Engineer: An isoleucine on a strand, with valines nearby and polar loops around it, marks our site on a calcium-binding protein from Rhizobium.

The target sequence is: MVTEAANGGIDTIKTTLASYTLASLTNVENLVYTGSSDFAGTGNASANAIIGGAGNDTLDGAAGADTLTGGIGNDIYVVDNAGDLVVENAGEGTDTVKTSLASYTLGSNVENLTYTGTAAFTGTGNSLDNVITGGSGANRLSGGGGDDILIGGAAADTFVYGADGGIDTIVGFVASGTAHDVLAVDSSVFADWAHLLAASAQSGSDVIITADADDKIILKNVTVASLQPANVQFV

The starting minibinder, 83 residues long, is: GIYRFTLTKQADGTYLSDEGDVLSLNNPSAFPLPDVDPDITSYTLEKLNDNELALVLYSDDGPDALIGKRTADDTFRFEYDDD

Folding the sequences together gives this model.
Amino acid sequence: MVTEAANGGIDTIKTTLASYTLASLTNVENLVYTGSSDFAGTGNASANAIIGGAGNDTLDGAAGADTLTGGIGNDIYVVDNAGDLVVENAGEGTDTVKTSLASYTLGSNVENLTYTGTAAFTGTGNSLDNVITGGSGANRLSGGGGDDILIGGAAADTFVYGADGGIDTIVGFVASGTAHDVLAVDSSVFADWAHLLAASAQSGSDVIITADADDKIILKNVTVASLQPANVQFV
Amino acid sequence: GIYRFTLTKQADGTYLSDEGDVLSLNNPSAFPLPDVDPDITSYTLEKLNDNELALVLYSDDGPDALIGKRTADDTFRFEYDDD
């Protein structure tokens, strides 16, 4: 079912179709899923408001400065315009932003950030427990507060650990070679290499770098012996 | 305990478990392997490189990440410790 409501210069499509695109409807601004299942909604080149409602939705504003509201469920937001706004309320599920933008900062109440490009990426989380995935290019990833998982991939990546960093886990940290990775650690947490190394211990296959009970850096599948001063930058 | 399982890449780009469950890259979804840990409700699966996958598992205790290592052309082995 597709219905159109005209409100002066603001046109809305309401649909019960599981997938709908505004791409050929250049004079429509709003897309509202009124069904109860998973919805895939795509905007047009204008500023669009897209509402997914319940279900695990995939919302893509396309061009334009869009407002994307997934609602209840585990939603995916495709964000390829710096002006796009993702709207989530607390407790609305585990939500993911997928972006091709060269930098992105997660808004409130969104848990996951995935870079979909191949160039350099700067990703910043929020105060929640975030999962941030960079692409194949050189990434600079910061979880912010909360207990985060940072996944950088193959290129030389930088993982940022701030003063309120929580317990962060870094997946795919490469300590050696010409494309080795770097921890950029707030100097208030560790002042220099000697202090960081003294706080580092091997725990099974992982390195745990402990600032205090609530503030740790976990390097998955890394040995303490492989770490070298070039792997850490104090900021 | 330690649970071991494998994912085998399929021609359509999905990954198939030993028990026939299908997992997709880069799409958060309900976790289909309750025998691994019934408290895990959802997952994301990410490609790290040609030889490694990252499997992020979500539960009441927050997310946890596993690295699956390639053991054959299309097969990746994971270990999960539920203690």
């Amino acid at each position: 079912m597709v219905t159109e409501a005209a409100n002066g210069g603001i046109d809305t499509i309401k649909t019960t179709l599981a997938s709908y695109t505004l791409a050929s409807l250049t004079n429509v601004e709003n897309l509202v899923y009124t069904g109860s299942s998973d919805f895939a909604g795509t905007g047009n080149a204008s500023a669009n408001a897209i509402i997914g409602g319940a279900g695990n939705d995939t919302l893509d504003g396309a061009a334009g400065a869009d407002t994307l509201t997934g609602g209840i469920g585990n939603d995916i937001y495709v964000v390829d315009n710096a002006g796009d706004l993702v709207v989530e309320n607390a407790g609305e599920g585990t939500d993911t932003v997928k972006t091709s933008l060269a930098s992105y900062t997660l808004g409130s109440n969104v848990e996951n950030l995935t870079y979909t490009g191949t160039a350099a990426f700067t990703g910043t989380g929020n105060s929640l427990d975030n999962v941030i995935t960079g692409g194949s290019g050189a990434n600079r990833l910061s979880g912010g507060g909360g207990d985060d998982i940072l996944i950088g991939g193959a290129a030389a990546d930088t993982f940022v650990y701030g003063a309120d960093g929580g317990i962060d886990t870094i997946v795919g940290f490469v300590a050696s070679g010409t494309a080795h990775d770097v921890l950029a650690v707030d100097s208030s947490v560790f002042a220099d290499w000697a202090h960081l190394l003294a706080a580092s211990a091997q725990s099974g296959s992982d390195v745990i770098i402990t600032a205090d009970a609530d503030d740790k850096i976990i390097l998955k599948n890394v040995t303490v012996a492989s770490l070298q001063p070039a792997n850490v930058q104090f900021v | 305990g330690i649970y071991r399982f494998t994912l085998t890449k399929q021609a359509d780009g999905t990954y198939l478990s030993d028990e026939g469950d299908v997992l997709s890259l880069n799409n958060p979804s309900a976790f289909p392997l309750p025998d691994v840990d019934p408290d895990i409700t959802s997952y994301t699966l990410e490609k790290l490189n040609d030889n490694e996958l990252a499997l992020v598992l979500y539960s009441d205790d927050g997310p946890d990440a596993l690295i699956g290592k390639r053991t054959a052309d299309d097969t990746f082995r994971f270990e999960y410790d539920d203690d």

Analyst: That isoleucine is the target's Ile149. Every structure and binding effect we discuss is predicted by computation, not measured. Each design is built from and compared with the best so far, the reference.

Engineer: Can aspartate in place of Asn26, in a binder loop, be regarded as beneficial for engaging the target?

Analyst: The starting design has no reliable pose, so Asn26's contacts are unknown. Yes, the edit is predicted to be beneficial, and this becomes the reference. Asp26 grazes the target's Lys98. Opposite charges may help, though so light a contact explains little.

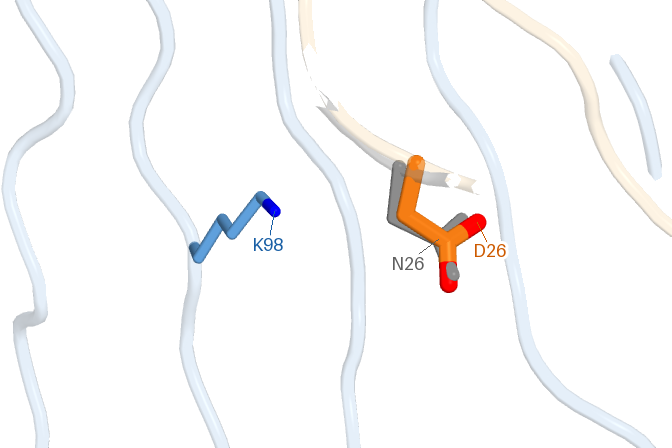
Aspartate (orange) in place of Asn26 (gray), with the target's Lys98 in blue. The close-ups each come from a single predicted structure, whose polar contacts are dashed; the text counts only contacts that most of the models share.

Engineer: Leu48, on the binder's fourth strand, rests against the target's Val171. How does phenylalanine in its place affect the thermodynamic favourability of binding?

Analyst: Predicted favourability goes down, so leucine stays. No dependable pose emerges. Both side chains are hydrophobic, so perhaps the larger, rigid ring fits poorly.

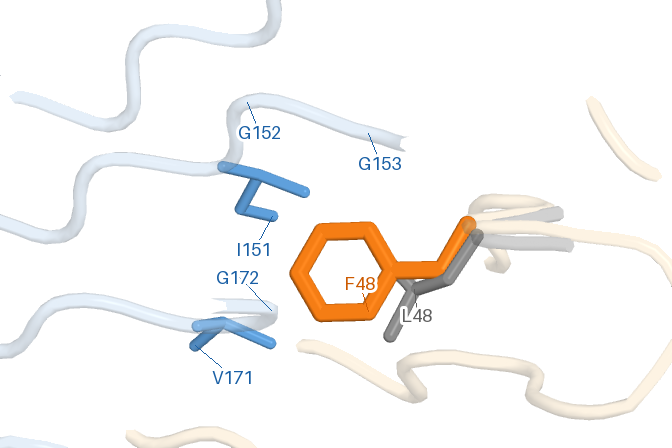
Phenylalanine in place of Leu48, laid onto the earlier pose, with target residues including Ile151, Gly152 and Val171.

Engineer: If the binder carried threonine in place of Glu46 and leucine in place of Pro63, would binding get stronger?

Analyst: Glu46, on strand four, lies against the target's Thr133, and Pro63, on strand six, against its Val131 and Ile149. Yes, binding is predicted to get much stronger, and both edits are kept.

Thr46 only brushes the target's Thr133 and Ile151, while Leu63 keeps proline's partners and adds Asp129. Elsewhere, the binder's Glu52 gains a hydrogen bond to the target's Asn221, and its Val56 settles against Ile149. Leucine may improve the packing and regularise the strand, since proline lacks a backbone NH, but neither edit can be credited alone.

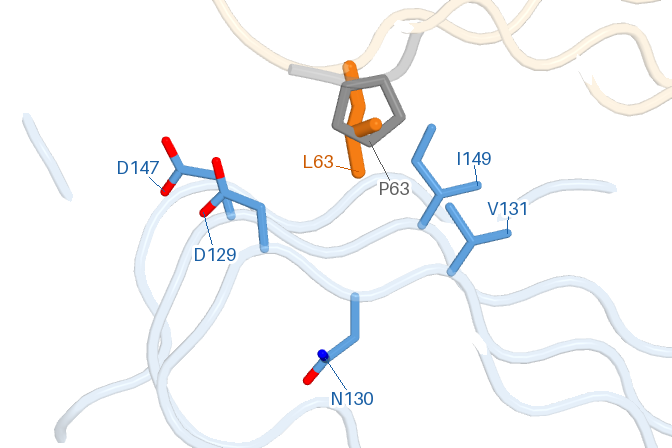
Leucine in place of Pro63, with target residues including Asp129, Val131 and Ile149.

Engineer: The binder's loop residue Ala30 makes no lasting target contact. Is threonine in its place beneficial?

Analyst: No, it is predicted to be detrimental, and alanine stays. Thr30 skims the target's Asn74. The binder gains a backbone hydrogen bond from Asp26 to Lys98 and packing of Thr46 against Ile151, but loses its Glu52 bond to Asn221 and its Ala65 contact with Ile149. The interface seems to shift, giving up more than it gains.

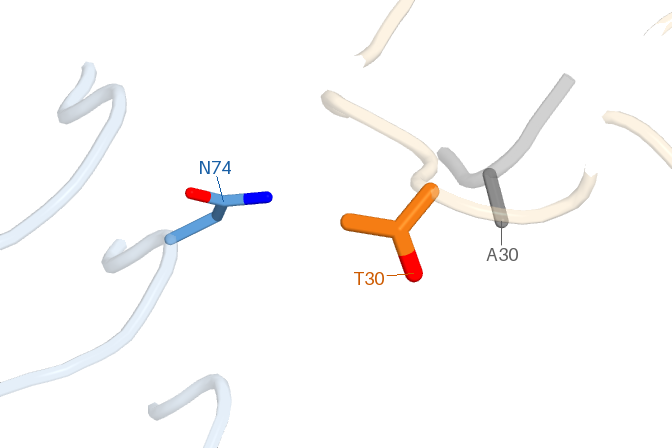
Threonine in place of Ala30, with the target's Asn74.

Engineer: How is favourability affected by asparagine in place of the binder's Asp26, together with lysine in place of Glu52 on strand five?

Analyst: Asp26 lightly touches the target's Lys98, and Glu52 hydrogen-bonds to its Asn221. Computed favourability falls sharply, so neither edit is kept. There is no trustworthy pose to inspect. Making the binder more positive may be costly at a site containing lysines, but the two effects cannot be separated here.

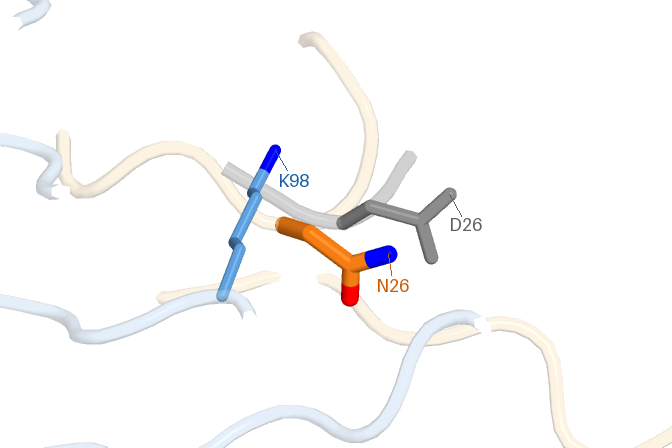
Asparagine in place of Asp26, with the target's Lys98.

Engineer: Pro28, in a binder loop, just reaches the target's Thr96 and Asn112. With leucine in its place, would binding get stronger?

Analyst: Yes, it is expected to strengthen, and Leu28 joins the reference. It nestles against the target's loop residues Asn74 and Thr94. The longer side chain probably turns a glancing touch into real packing, which even polar residues can offer through their carbon atoms.

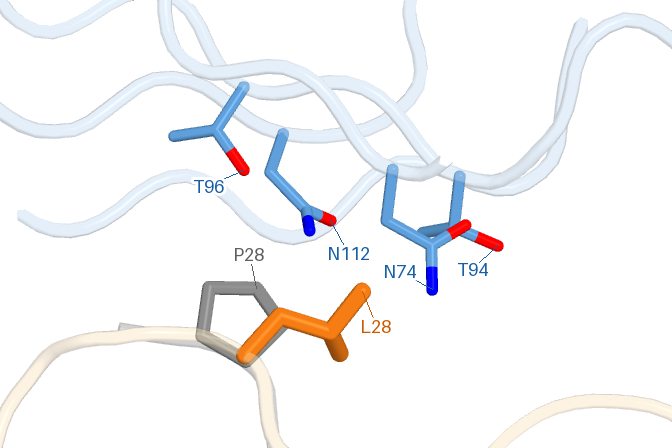
Leucine in place of Pro28, with the target's Asn74, Thr94, Thr96 and Asn112.

Engineer: Can leucine in place of Tyr58, on the binder's fifth strand, be considered beneficial?

Analyst: Tyr58 lies across the target's Thr94, Asn112 and Val131, and hydrogen-bonds to Asn112. No, the edit is predicted to be highly detrimental, and tyrosine stays. Leu58 retains only a faint touch on Thr94. It apparently cannot span the surface the ring covers, and its side chain cannot hydrogen-bond.

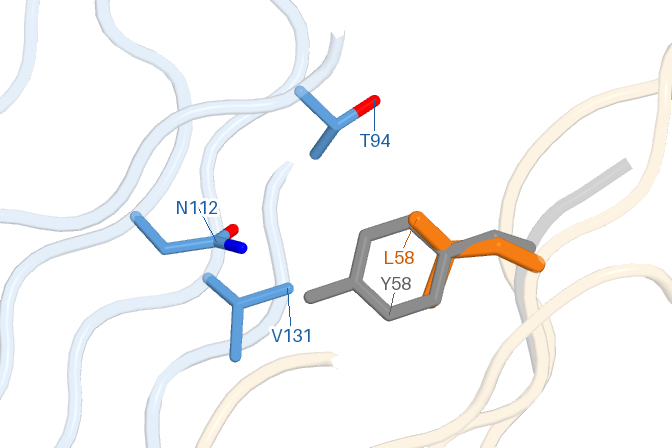
Leucine in place of Tyr58, with the target's Thr94, Asn112 and Val131.

Engineer: What happens to favourability with valine in place of the binder's Leu28 and phenylalanine in place of its Ala65?

Analyst: Leu28 contacts the target's Asn74 and Thr94. Ala65, on strand six, sits against the target's Ile149 and makes a backbone hydrogen bond to its Lys220. Predicted favourability drops steeply, and the reference stands. The binder can no longer be placed reliably. Valine may be too short, or phenylalanine too bulky where the chains approach closely, or both.

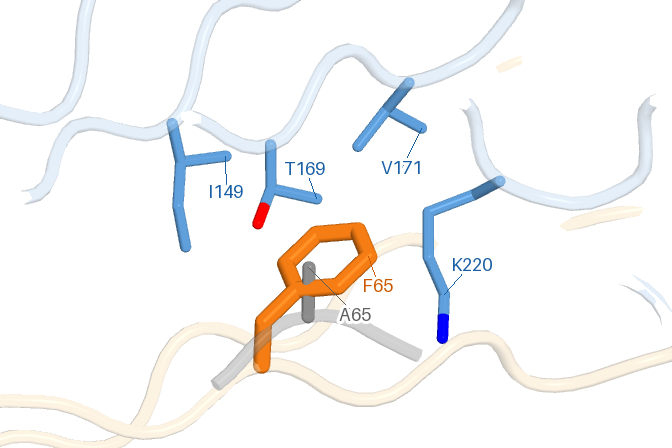
Phenylalanine in place of Ala65, with the target's Ile149, Thr169, Val171 and Lys220.

Engineer: The binder's Tyr58 has both ring packing and that hydrogen bond to the target's Asn112. Would phenylalanine in its place strengthen binding?

Analyst: No, modelled binding weakens instead, so tyrosine remains. Phe58 still covers the target's Thr94, Asn112 and Val131, but the hydrogen bond is gone. Since only the hydroxyl is removed, that bond probably matters, and the larger loss with leucine suggests the ring does too.

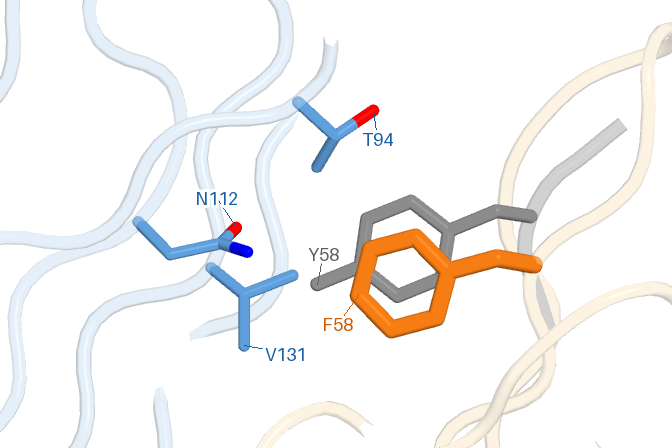
Phenylalanine in place of Tyr58, with the target's Thr94, Asn112 and Val131.

Engineer: Lys69, on the binder's sixth strand, hydrogen-bonds to the target's Asn221. Does glycine in its place benefit engagement?

Analyst: No, it is predicted to be inconsequential, and the reference keeps lysine. Gly69 has no persistent target contact, while the binder's Ile67 now leans on Asn221. Either that compensates, or the original bond is worth little, as is common where water competes.

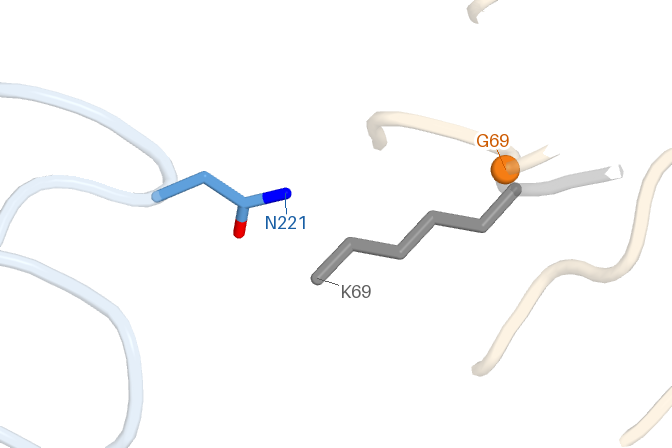
Glycine in place of Lys69, with the target's Asn221.

Engineer: How does favourability respond to arginine in place of Glu52 and isoleucine in place of Val56, both on the binder's fifth strand?

Analyst: In this reference, Glu52 only grazes the target's Asn221, and Val56 sits against its Val131 and Ile149. Computed favourability goes far down, and both edits are dropped. Arg52 likewise grazes Asn221, while Ile56 keeps Ile149 but trades Val131 for Ile151. Extra bulk may disturb the packing, or positive charge may be unwelcome. This design cannot tell us which.

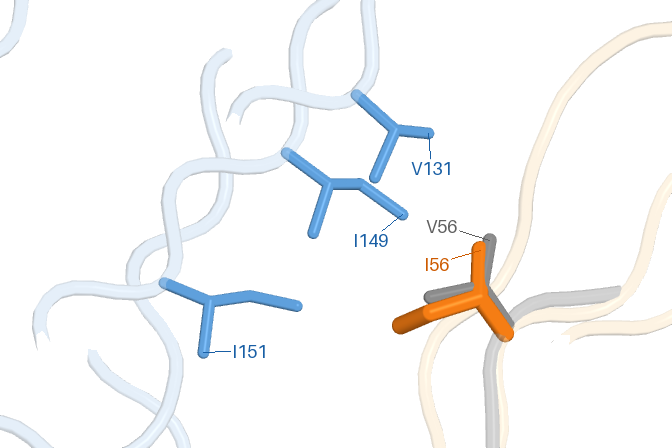
Isoleucine in place of Val56, with the target's Val131, Ile149 and Ile151.

Engineer: If the binder carried isoleucine in place of Ala65, which touches the target's Ile149 and has the backbone bond to Lys220, would it bind more strongly?

Analyst: No, it is predicted to bind far more weakly, so alanine stays. No convincing pose remains. Although the neighbourhood is largely hydrophobic, a bigger, branched side chain probably holds the chains too far apart for that bond.

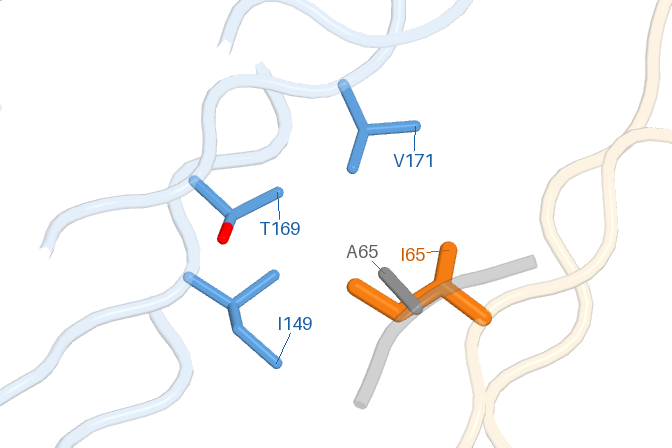
Isoleucine in place of Ala65, with the target's Ile149, Thr169 and Val171.

Engineer: Can asparagine in place of the binder's Asp26 be regarded as beneficial on its own?

Analyst: By now Asp26 has no consistent target contact. No, the predicted effect is negligible, and aspartate stays. Asn26 lightly brushes the target's Lys98. Aspartate's early advantage thus seems to depend on the rest of the binder. This also casts suspicion on Lys52 in the earlier pair, though the reference has since changed.

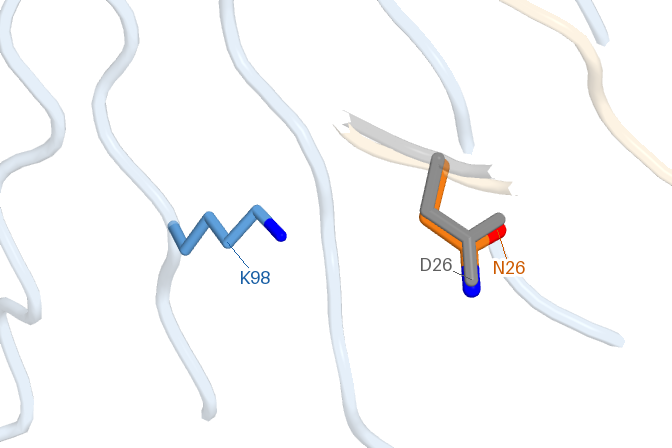
Asparagine in place of Asp26, with the target's Lys98.

Engineer: How is favourability affected by glutamate in place of the binder's Lys69, the hydrogen-bond partner of the target's Asn221?

Analyst: It is essentially unaffected in the prediction, so the reference holds. Glu69 also hydrogen-bonds to Asn221, and the binder's Ile67 again gains contact there. With lysine, glycine and glutamate faring alike, neither charge nor the bond appears important here.

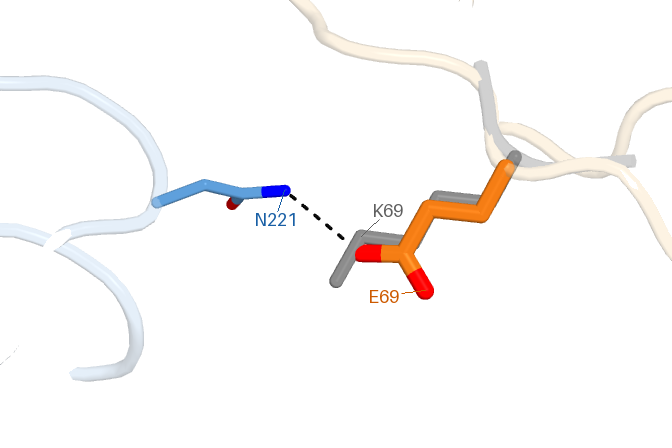
Glutamate in place of Lys69, with the target's Asn221.

Engineer: Would binding strengthen with proline in place of Ala30 and valine in place of Pro32? Neither of these binder loop residues has a steady target contact.

Analyst: No, it is expected to weaken greatly, and neither edit is kept. The new residues make no steady contact either, but the binder's Asn27 loses a hydrogen bond to the target's Lys98, and Leu28 comes away from Asn74 and Thr94. Proline restricts the backbone, so these edits together plausibly reshape the loop and displace their neighbours.

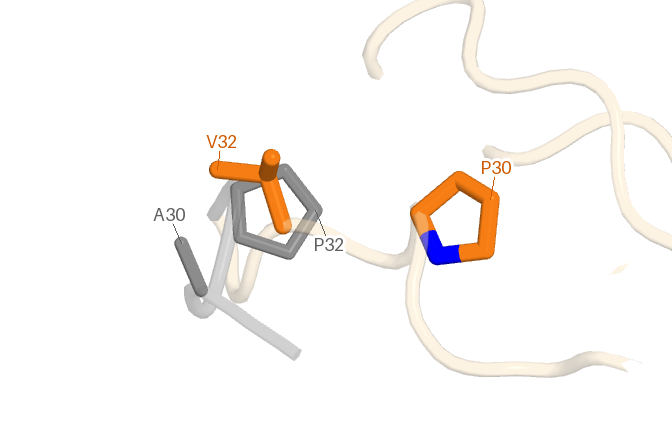
Proline in place of Ala30 and valine in place of Pro32, with the old binder laid onto the new pose and no target residue close enough to draw.

Engineer: Is aspartate in place of the binder's Ala65 beneficial? Alanine still has its contact with the target's Ile149 and its backbone bond to Lys220.

Analyst: No, it is predicted to be severely detrimental, and alanine remains. The pose becomes uncertain. Despite the nearby lysine, burying a carboxylate beside Ile149 would be costly. Since isoleucine also fares badly, limited room is the simplest shared explanation.

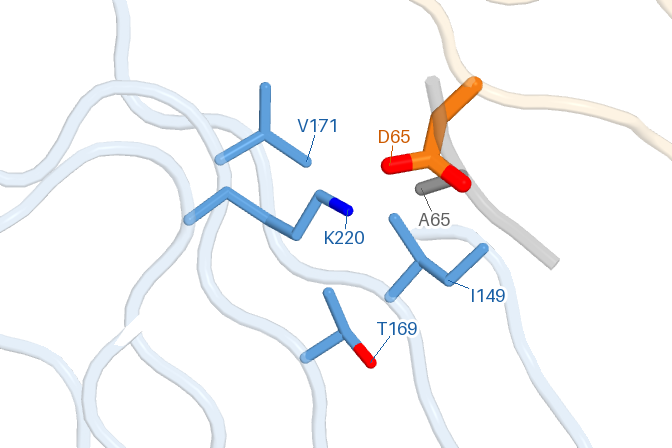
Aspartate in place of Ala65, with the target's Ile149, Thr169, Val171 and Lys220.

Engineer: Which design is best overall?

Analyst: The current reference, which carries Asp26, Leu28, Thr46 and Leu63. It has a confidently modelled interface and is predicted to bind far better than the start.

Its sequence is: GIYRFTLTKQADGTYLSDEGDVLSLDNLSAFPLPDVDPDITSYTLTKLNDNELALVLYSDDGLDALIGKRTADDTFRFEYDDD

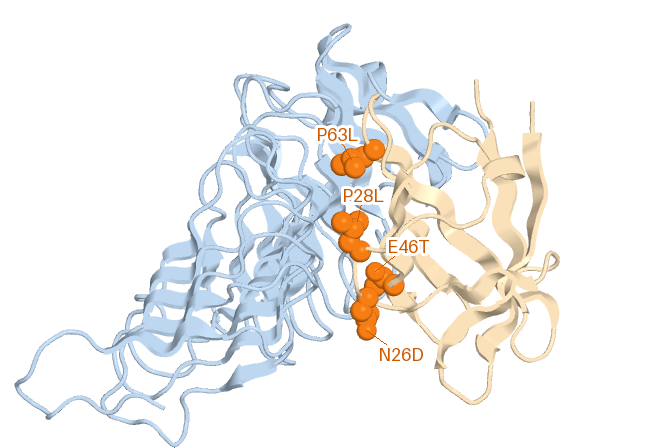
The whole final complex, with the target pale blue, the binder pale orange and the side chains that differ from the start as orange spheres.

Engineer: What does this target want from a binder?

Analyst: The predictions favor closely fitted hydrophobic side chains over the target's Val131, Ile149 and Val171, supplied by the binder's Leu48, Val56, Leu63 and Ile67, with a small alanine at 65. They favor tyrosine at 58, for both its ring and its hydrogen bond to the target's Asn112. In the binder's loop, they favor leucine at 28 against the target's Asn74 and Thr94, with Asn27 placed to meet its Ile76 and Lys98. Binder position 69 is tolerant, and 26 takes aspartate or asparagine once the rest is established.

They argue against enlarging the binder's Ala65, trimming Tyr58, or putting phenylalanine at 48 or threonine at 30. Positive charge at 52, isoleucine at 56, valine at 28 and moving the proline from 32 to 30 also warrant caution, though that evidence comes only from paired edits.